Nanobody mutations against a response regulatory domain

A methionine on a helix, flanked by alanines and other methionines, lay at the centre of this site on a response regulatory domain-containing protein from Bacteria candidate phyla. The binder was a nanobody, numbered here sequentially along its chain. Every structure was modelled, and every verdict on binding was a prediction from those models rather than a measurement.

Target sequence: MDILIVDDEAVLAAMVLMMLNGRGYHASVAGDGRRAAEMIKMDPPDLVISDLAMPTMDGLQLLEWLRNHRSLDKVKFMIMTGKQNVLGPLKRHSIEADDSIAKPFTEEQLLAKVIKLIGHPAKKE

Starting nanobody: QVQLVESGGGVVQAGGSLRLSCAASGSNFIIILMAWYRQAPGNVRRLVAAISNGGRPFNYEDSVRGRFTISRDNAENTVSLQMNSLKPEDTAIYYCNVVFESDDVGAQSISWGQGTQVTVSS

Predicted structure:
């Protein structure tokens, strides 16, 4: 898979999946960080797009988990943020996401960031 | 799995109207999001409008705002796109798209229609 979307809000996850698939990326959805970690181990994506606030395993815990696995060091990580979810905790151990995108966002805003991080999709439709 | 059946495309003069329809069918699925995309010749496929399982439309493309209306029939799992005041630049293949969950899989899946041609002549 090219992209793993991690969000417990089903409609937002579906919208992101739809926008990425509509452009030609192969994307999948995980509802929480624990399921995301399982999926990443089985089939490492080029990019993880994760919300921070999730039950069970939040986006910060998932990022920390990812950065602690050397075999996964090429996996890019982008945070989907609300106004109050972005600051402070991300800097405490020099563990940083590769990018972030603020909610609400347009398809154009999402795709511009994805292209910057992992390039255009490899195959047409 | 979910099957999509699109209808309503065709040829219309500028200023005219068309209504596209897409019905989702299958067993043991829950639709999360339905949408219409379009692809004009030489361009990438772009989102036109989407509607959630709660029935609220969103993400109208700027060029269609006020002219197109997305709606959903809860009883039939059907999404429609009412297209008014059509312009030649609306000429494209229009695709229905659905994001759904099935009982068997704890993850979201996506399905695309085959597309229906809309041609607006001047």
């Amino acid at each position: 898979m090219d992209i793993l979307i991690v969000d417990d809000e089903a409609v937002l996850a579906a919208m992101v999946l739809m926008m990425l698939n509509g452009r030609g990326y192969h994307a999948s959805v995980a509802g929480d960080g624990r399921r995301a970690a399982e999926m990443i181990k089985m089939d490492p994506p080029d990019l993880v797009i994760s919300d921070l606030a999730m039950p069970t395993m939040d986006g910060l815990q998932l990022l920390e988990w990812l950065r602690n696995h050397r075999s996964l060091d090429k996996v890019k990580f982008m945070i989907m943020t609300g106004k109050q979810n972005v600051l402070g905790p991300l800097k405490r151990h020099s563990i940083e996401a590769d990018d972030s995108i603020a909610k609400p966002f347009t398809e154009e805003q999402l795709l511009a960031k994805v292209i910057k991080l992992i390039g255009h999709p490899a195959k047409k439709e | 799995q979910v099957q999509l059946v699109e209808s309503g495309g065709g040829v219309v003069q500028a200023g005219g109207s068309l209504r596209l329809s897409c019905a989702a069918s299958g067993s043991n699925f829950i639709i999360i999001l339905m949408a219409w995309y379009r692809q004009a010749p030489g361009n990438v496929r772009r989102l036109v409008a989407a509607i959630s399982n709660g029935g609220r439309p969103f993400n109208y493309e700027d060029s269609v705002r006020g002219r197109f209306t997305i709606s959903r029939d809860n009883a039939e799992n059907t999404v429609s796109l009412q297209m008014n005041s059509l312009k030649p630049e609306d000429t494209a293949i229009y695709y229905c798209n659905v994001v759904f969950e099935s009982d068997d899989v704890g993850a979201q899946s996506i399905s695309w229609g085959q597309g229906t041609q809309v041609t607006v002549s001047s």

That methionine, target Met18, was surrounded by binder Leu33 and Ala35 in CDR1, framework Tyr37, and Asn97, Val99 and Ile110 in CDR3. Nearby, binder Ile32 covered target Ala10, Val11 and Ala14, while CDR2 reached target Val11 and Met15. Framework Trp112 hydrogen-bonded to target Asn21, as did the backbone of framework Leu47 to target Glu107. Each trial mutated the incumbent, the best design up to that point.

Trial 1 made L33R+S52T+N53D, and the predicted binding call was a large loss. Binder Leu33 had rested on target Ala14, Met15 and Met18, while in CDR2 Ser52 touched target Val11 and Asn53 grazed it. The variant could not be placed reliably. A charged arginine probably suited the nonpolar patch poorly, though its effect was not isolated.

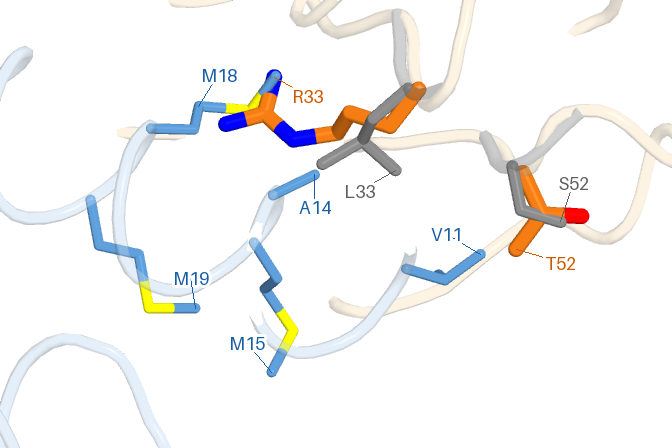
L33R+S52T overlaid on the incumbent's pose near target Val11, Met15 and Met18, with old side chains gray, new ones orange and target residues blue. Dashes in these pictures mark polar contacts in a single prediction; the text counts only contacts that most of the models share.

Carrying S52Y in trial 2, the modelled complex appeared less stable than the incumbent. The tyrosine gave up serine's contact with target Val11 and found no lasting replacement. Binder Ala35 and Asn97 left target Met18 as binder Ala50 reached it, and the hydrogen bond to target Glu107 disappeared. The bulky ring may have shifted how the nanobody sat.

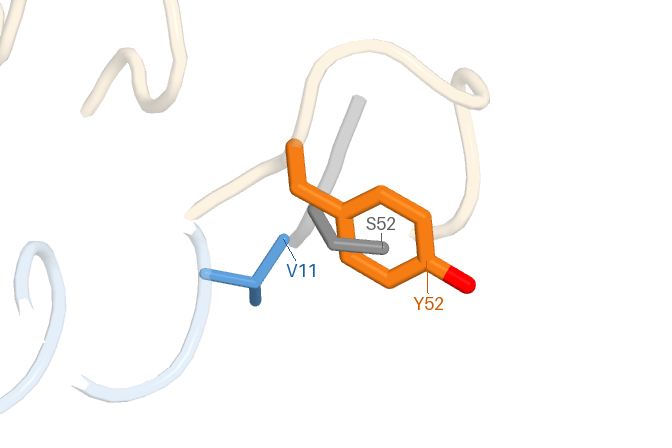
S52Y beside target Val11.

Benchmarked against the incumbent in trial 3, N97L ranked lower for predicted binding. Like the asparagine, the CDR3 leucine touched target Met18. Binder Leu47 joined it there, but binder Ala35 and Val99 lost the methionine, and the bond to target Glu107 broke. Although leucine usually suits methionine, here it seemed to displace its neighbours.

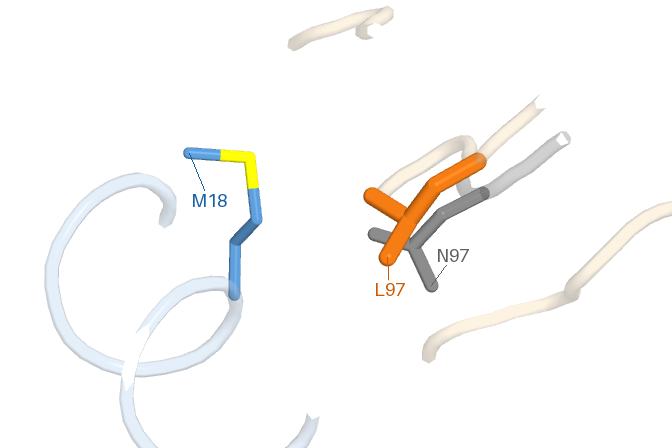
N97L beside target Met18.

In trial 4, F58P+Q108L was predicted to be roughly affinity-neutral and was not kept. The CDR2 proline lost phenylalanine's contact with target Met15. In CDR3, Gln108 had hydrogen-bonded to the backbone of target Ala10 and Ala14 and leaned on Ala14 and Val29. Leucine dropped those bonds, kept the packing and added target Ala13, so gains and losses may have cancelled.

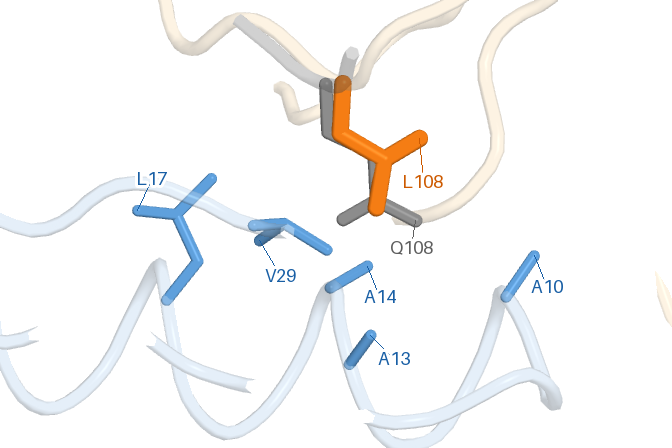
Q108L among target Ala10, Ala13, Ala14 and Val29.

Trial 5 placed A35I on the binder, and computed affinity decreased sharply relative to the incumbent. The alanine's methyl group had sat directly against target Met18, and with isoleucine no dependable arrangement of the complex emerged. This CDR1 position probably lacked room for a larger, branched side chain.

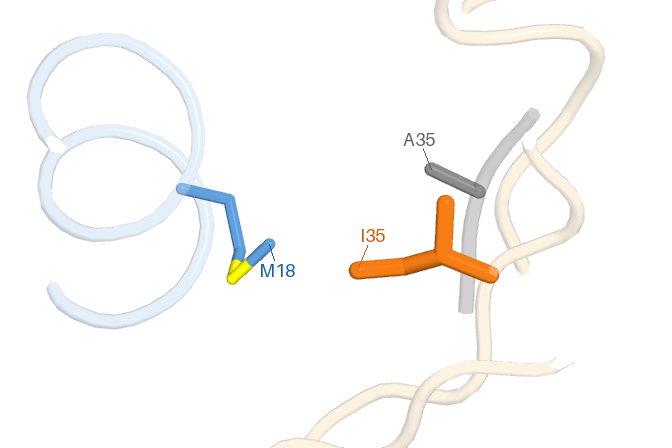
A35I beside target Met18.

With I32N+Q108F+I110N in trial 6, the nanobody was expected to bind far worse, and its position on the target became uncertain. Polar asparagines replaced the isoleucines that had covered target Ala10, Val11 and Ala14 on one side and Met18 and Asn21 on the other. Phenylalanine could not make the hydrogen bonds of binder Gln108. Lost nonpolar cover was one plausible cause.

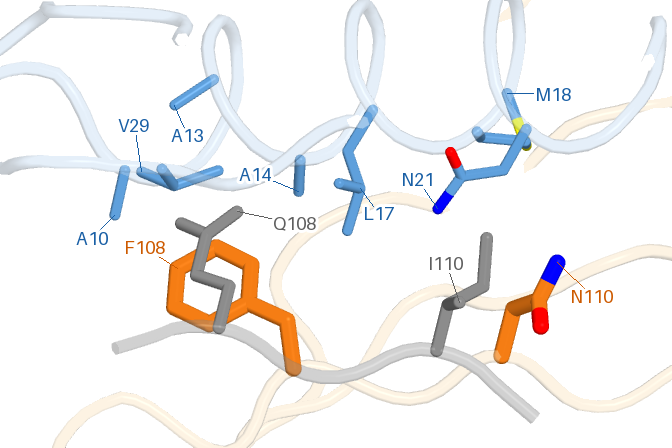
Q108F+I110N near target Ala14, Met18, Asn21 and Val29.

The predicted binding call for L33F+Q108S in trial 7 was a heavy loss. No trustworthy bound structure was obtained. Phenylalanine put a rigid ring where binder Leu33 had fitted against target Ala14, Met15 and Met18, and serine was probably too short to reach target Val29 as glutamine had. Either mutation could have contributed.

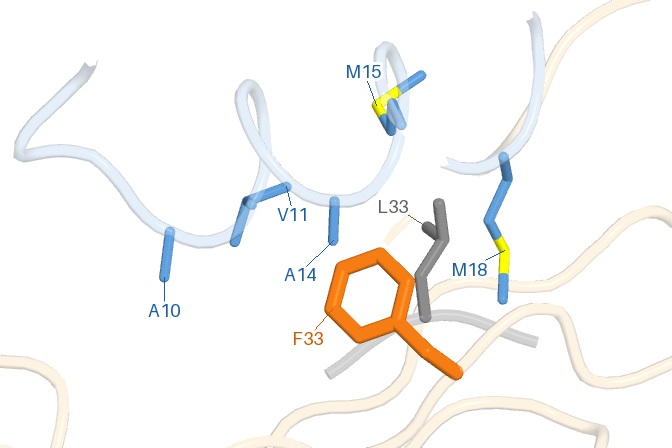
L33F near target Val11, Ala14, Met15 and Met18.

Carrying L33K+S52R in trial 8, the modelled complex appeared much less stable than the incumbent and had no well-defined geometry. Both mutations brought long, positively charged side chains to positions that had faced target Val11, Ala14, Met15 and Met18. That patch offered no countercharge, so burying them was probably costly.

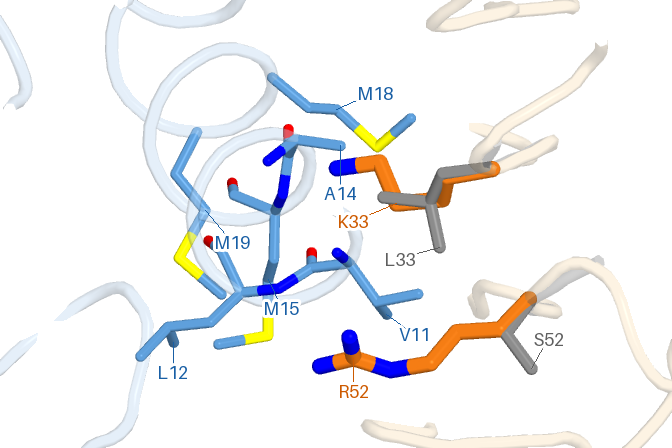
L33K+S52R overlaid on the incumbent's pose near target Val11, Ala14, Met15 and Met18.

Set against the incumbent in trial 9, A35G+N97S+I110L ranked about equally for predicted binding and was not carried forward. The smaller binder Gly35 and Ser97 only brushed target Met18, while Leu110 kept isoleucine's contacts with target Met18 and Asn21. Binder Tyr37 gained a hydrogen bond to the backbone of target Met19, and binder Trp112 lost its bond to target Asn21. Extra space around the central methionine seemed easier to tolerate than extra bulk.

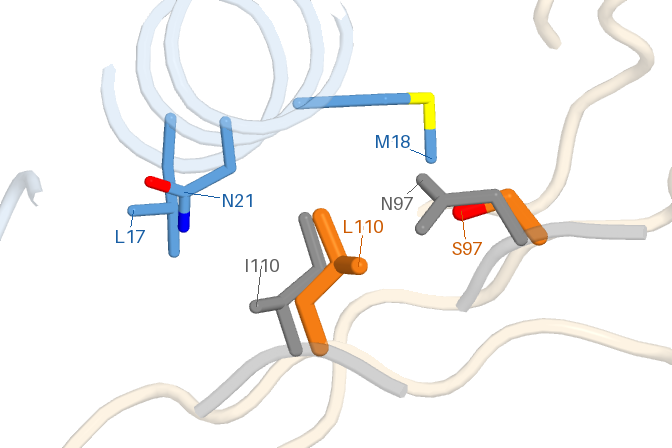
N97S+I110L near target Leu17, Met18 and Asn21.

In trial 10, Q108M was predicted to enhance affinity, and the variant became the incumbent. Methionine gave up glutamine's hydrogen bonds to the target backbone but lay against target Ala10 and Ala13 as well as Ala14 and Val29. With no other mutation present, the gain belonged to this position. A flexible, nonpolar chain apparently matched these small hydrophobic residues better than an amide did.

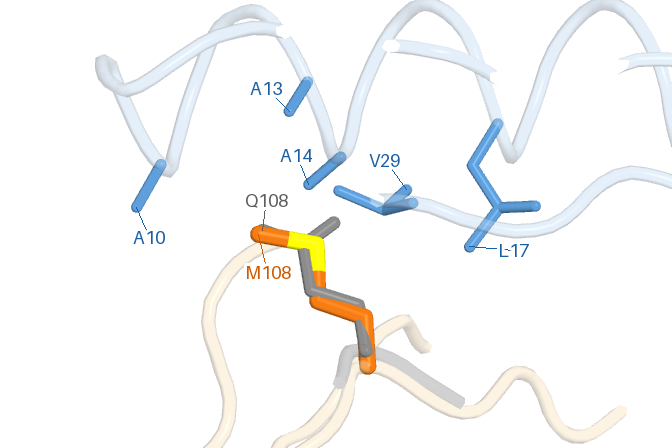
Q108M among target Ala10, Ala13, Ala14 and Val29.

Trial 11 added F58Q+D103R, and computed affinity increased relative to the incumbent, so both were kept. Binder Gln58 only skimmed target Val11 and Met15, where phenylalanine had rested on the latter. However, Ala50 and Asn59 in CDR2 now met target Met15, and framework Val44 reached target Arg23. Position 103 in CDR3 had no stable target contact before or after. Removing the ring may have let CDR2 settle closer, but the two mutations were not tested apart.

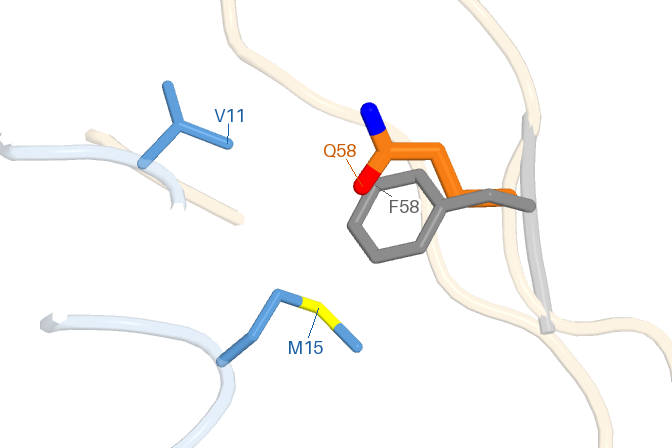
F58Q beside target Val11 and Met15.

With L33F+M108R in trial 12, the nanobody was expected to bind much worse, and it could not be positioned with any certainty. Arginine brought a charge to where binder Met108 had covered the target's alanines and Val29, while phenylalanine enlarged the residue facing target Met15 and Met18. Both were plausible liabilities.

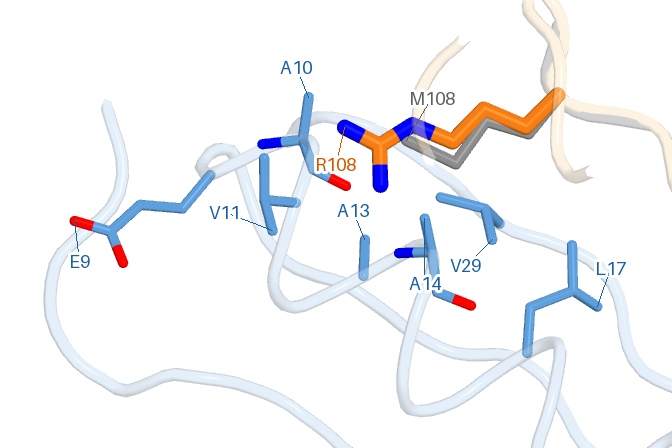
M108R overlaid on the incumbent's pose near target Ala10, Ala13, Ala14 and Val29.

For L33F+A50G+Q58K in trial 13, the predicted binding call was a loss. Binder Phe33 kept leucine's contacts with target Met15 and Met18 but traded Ala14 for Val11. In CDR2, Lys58 lay against target Met15, while Gly50 and Asn59 no longer did. The ring could thus be accommodated in this combination, and the loss may have reflected its shifted footprint, the missing methyl at position 50 or the new charge.

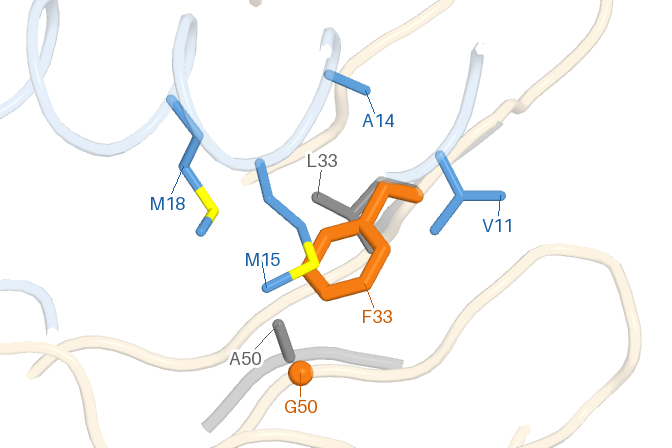
L33F+A50G near target Val11, Ala14, Met15 and Met18.

Carrying N53E+V105T+I110V in trial 14, the modelled complex appeared more stable than the incumbent and replaced it. The shorter binder Val110 kept target Asn21 and exchanged Met18 for Leu17, while framework Leu47 gained contact with target Met18. Binder Glu53 lost asparagine's faint touch on target Val11, and position 105 in CDR3 still made no steady contact. Repacking around the methionine was a possible explanation, though no single mutation could be credited.

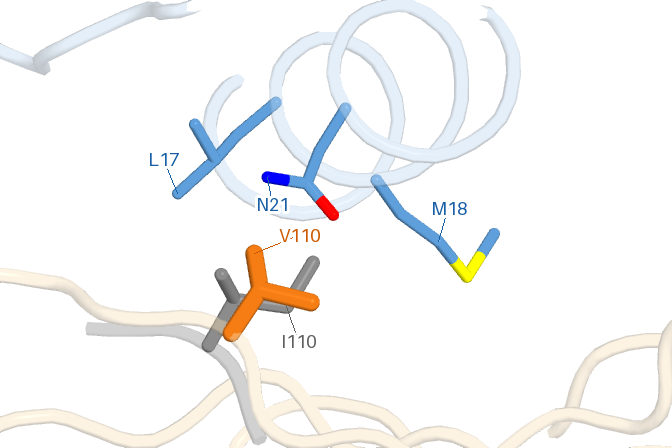
I110V near target Leu17, Met18 and Asn21.

Benchmarked against the incumbent in trial 15, I32L+S52F ranked lower for predicted binding. Binder Leu32 held target Ala14 but lost isoleucine's contact with Val11. Binder Phe52 kept serine's contact with target Val11 and added Met15. The added packing brought no net benefit, perhaps because the ring crowded the helix or because leucine's different branching fitted less well.

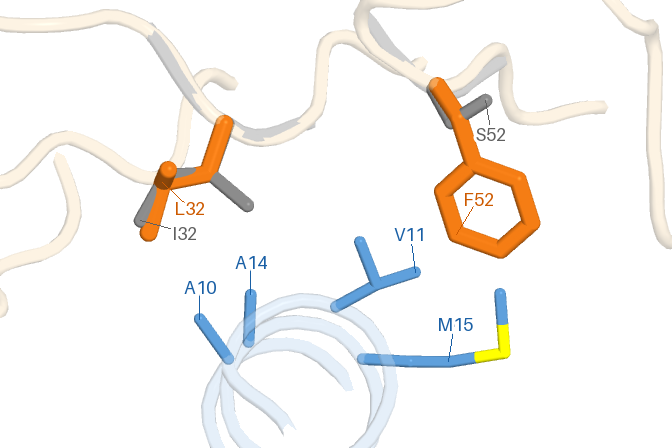
I32L+S52F near target Ala10, Val11, Ala14 and Met15.

The best design overall came from trial 14. It carried N53E+F58Q+D103R+V105T+Q108M+I110V, ranked far above the start for predicted binding, and had a confidently modelled interface.

Final nanobody: QVQLVESGGGVVQAGGSLRLSCAASGSNFIIILMAWYRQAPGNVRRLVAAISEGGRPQNYEDSVRGRFTISRDNAENTVSLQMNSLKPEDTAIYYCNVVFESRDTGAMSVSWGQGTQVTVSS

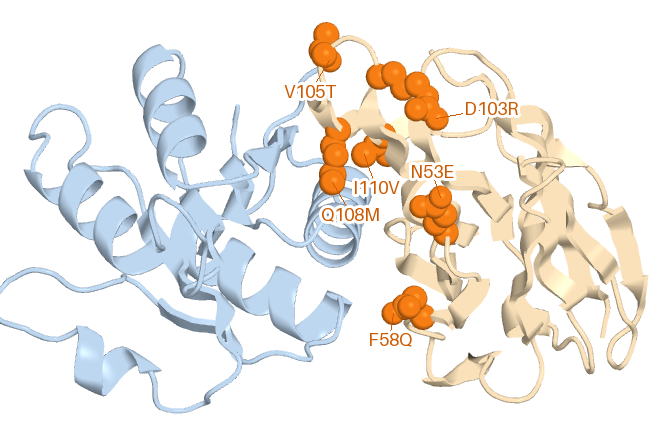
The whole final complex, with the target pale blue, the binder pale orange and the side chains that differ from the start as orange spheres.

The predictions favored a nonpolar but uncrowded pocket for target Met18, built from binder Leu33, Ala35, Tyr37, Leu47 and Val99 together with the polar Asn97. They favored methionine at binder position 108, spread over the target's alanines and Val29, the only gain traced to a single mutation. In the best design, binder Ile32 and a small Ser52 met target Val11, binder Ala50 and Asn59 met target Met15, and a compact binder Val110 met target Leu17 and Asn21. The framework supplied the hydrogen bonds, from Tyr37 and the Leu47 backbone to target Glu107 and from Trp112 to target Asn21.

The clearest thing the predictions disfavored was added bulk at binder positions 35, 52 and 97. On the weaker evidence of combined mutations, they also argued against positive charge at 33, 52 or 108, phenylalanine at 33, and asparagine in place of the aliphatic side chains at 32 and 110.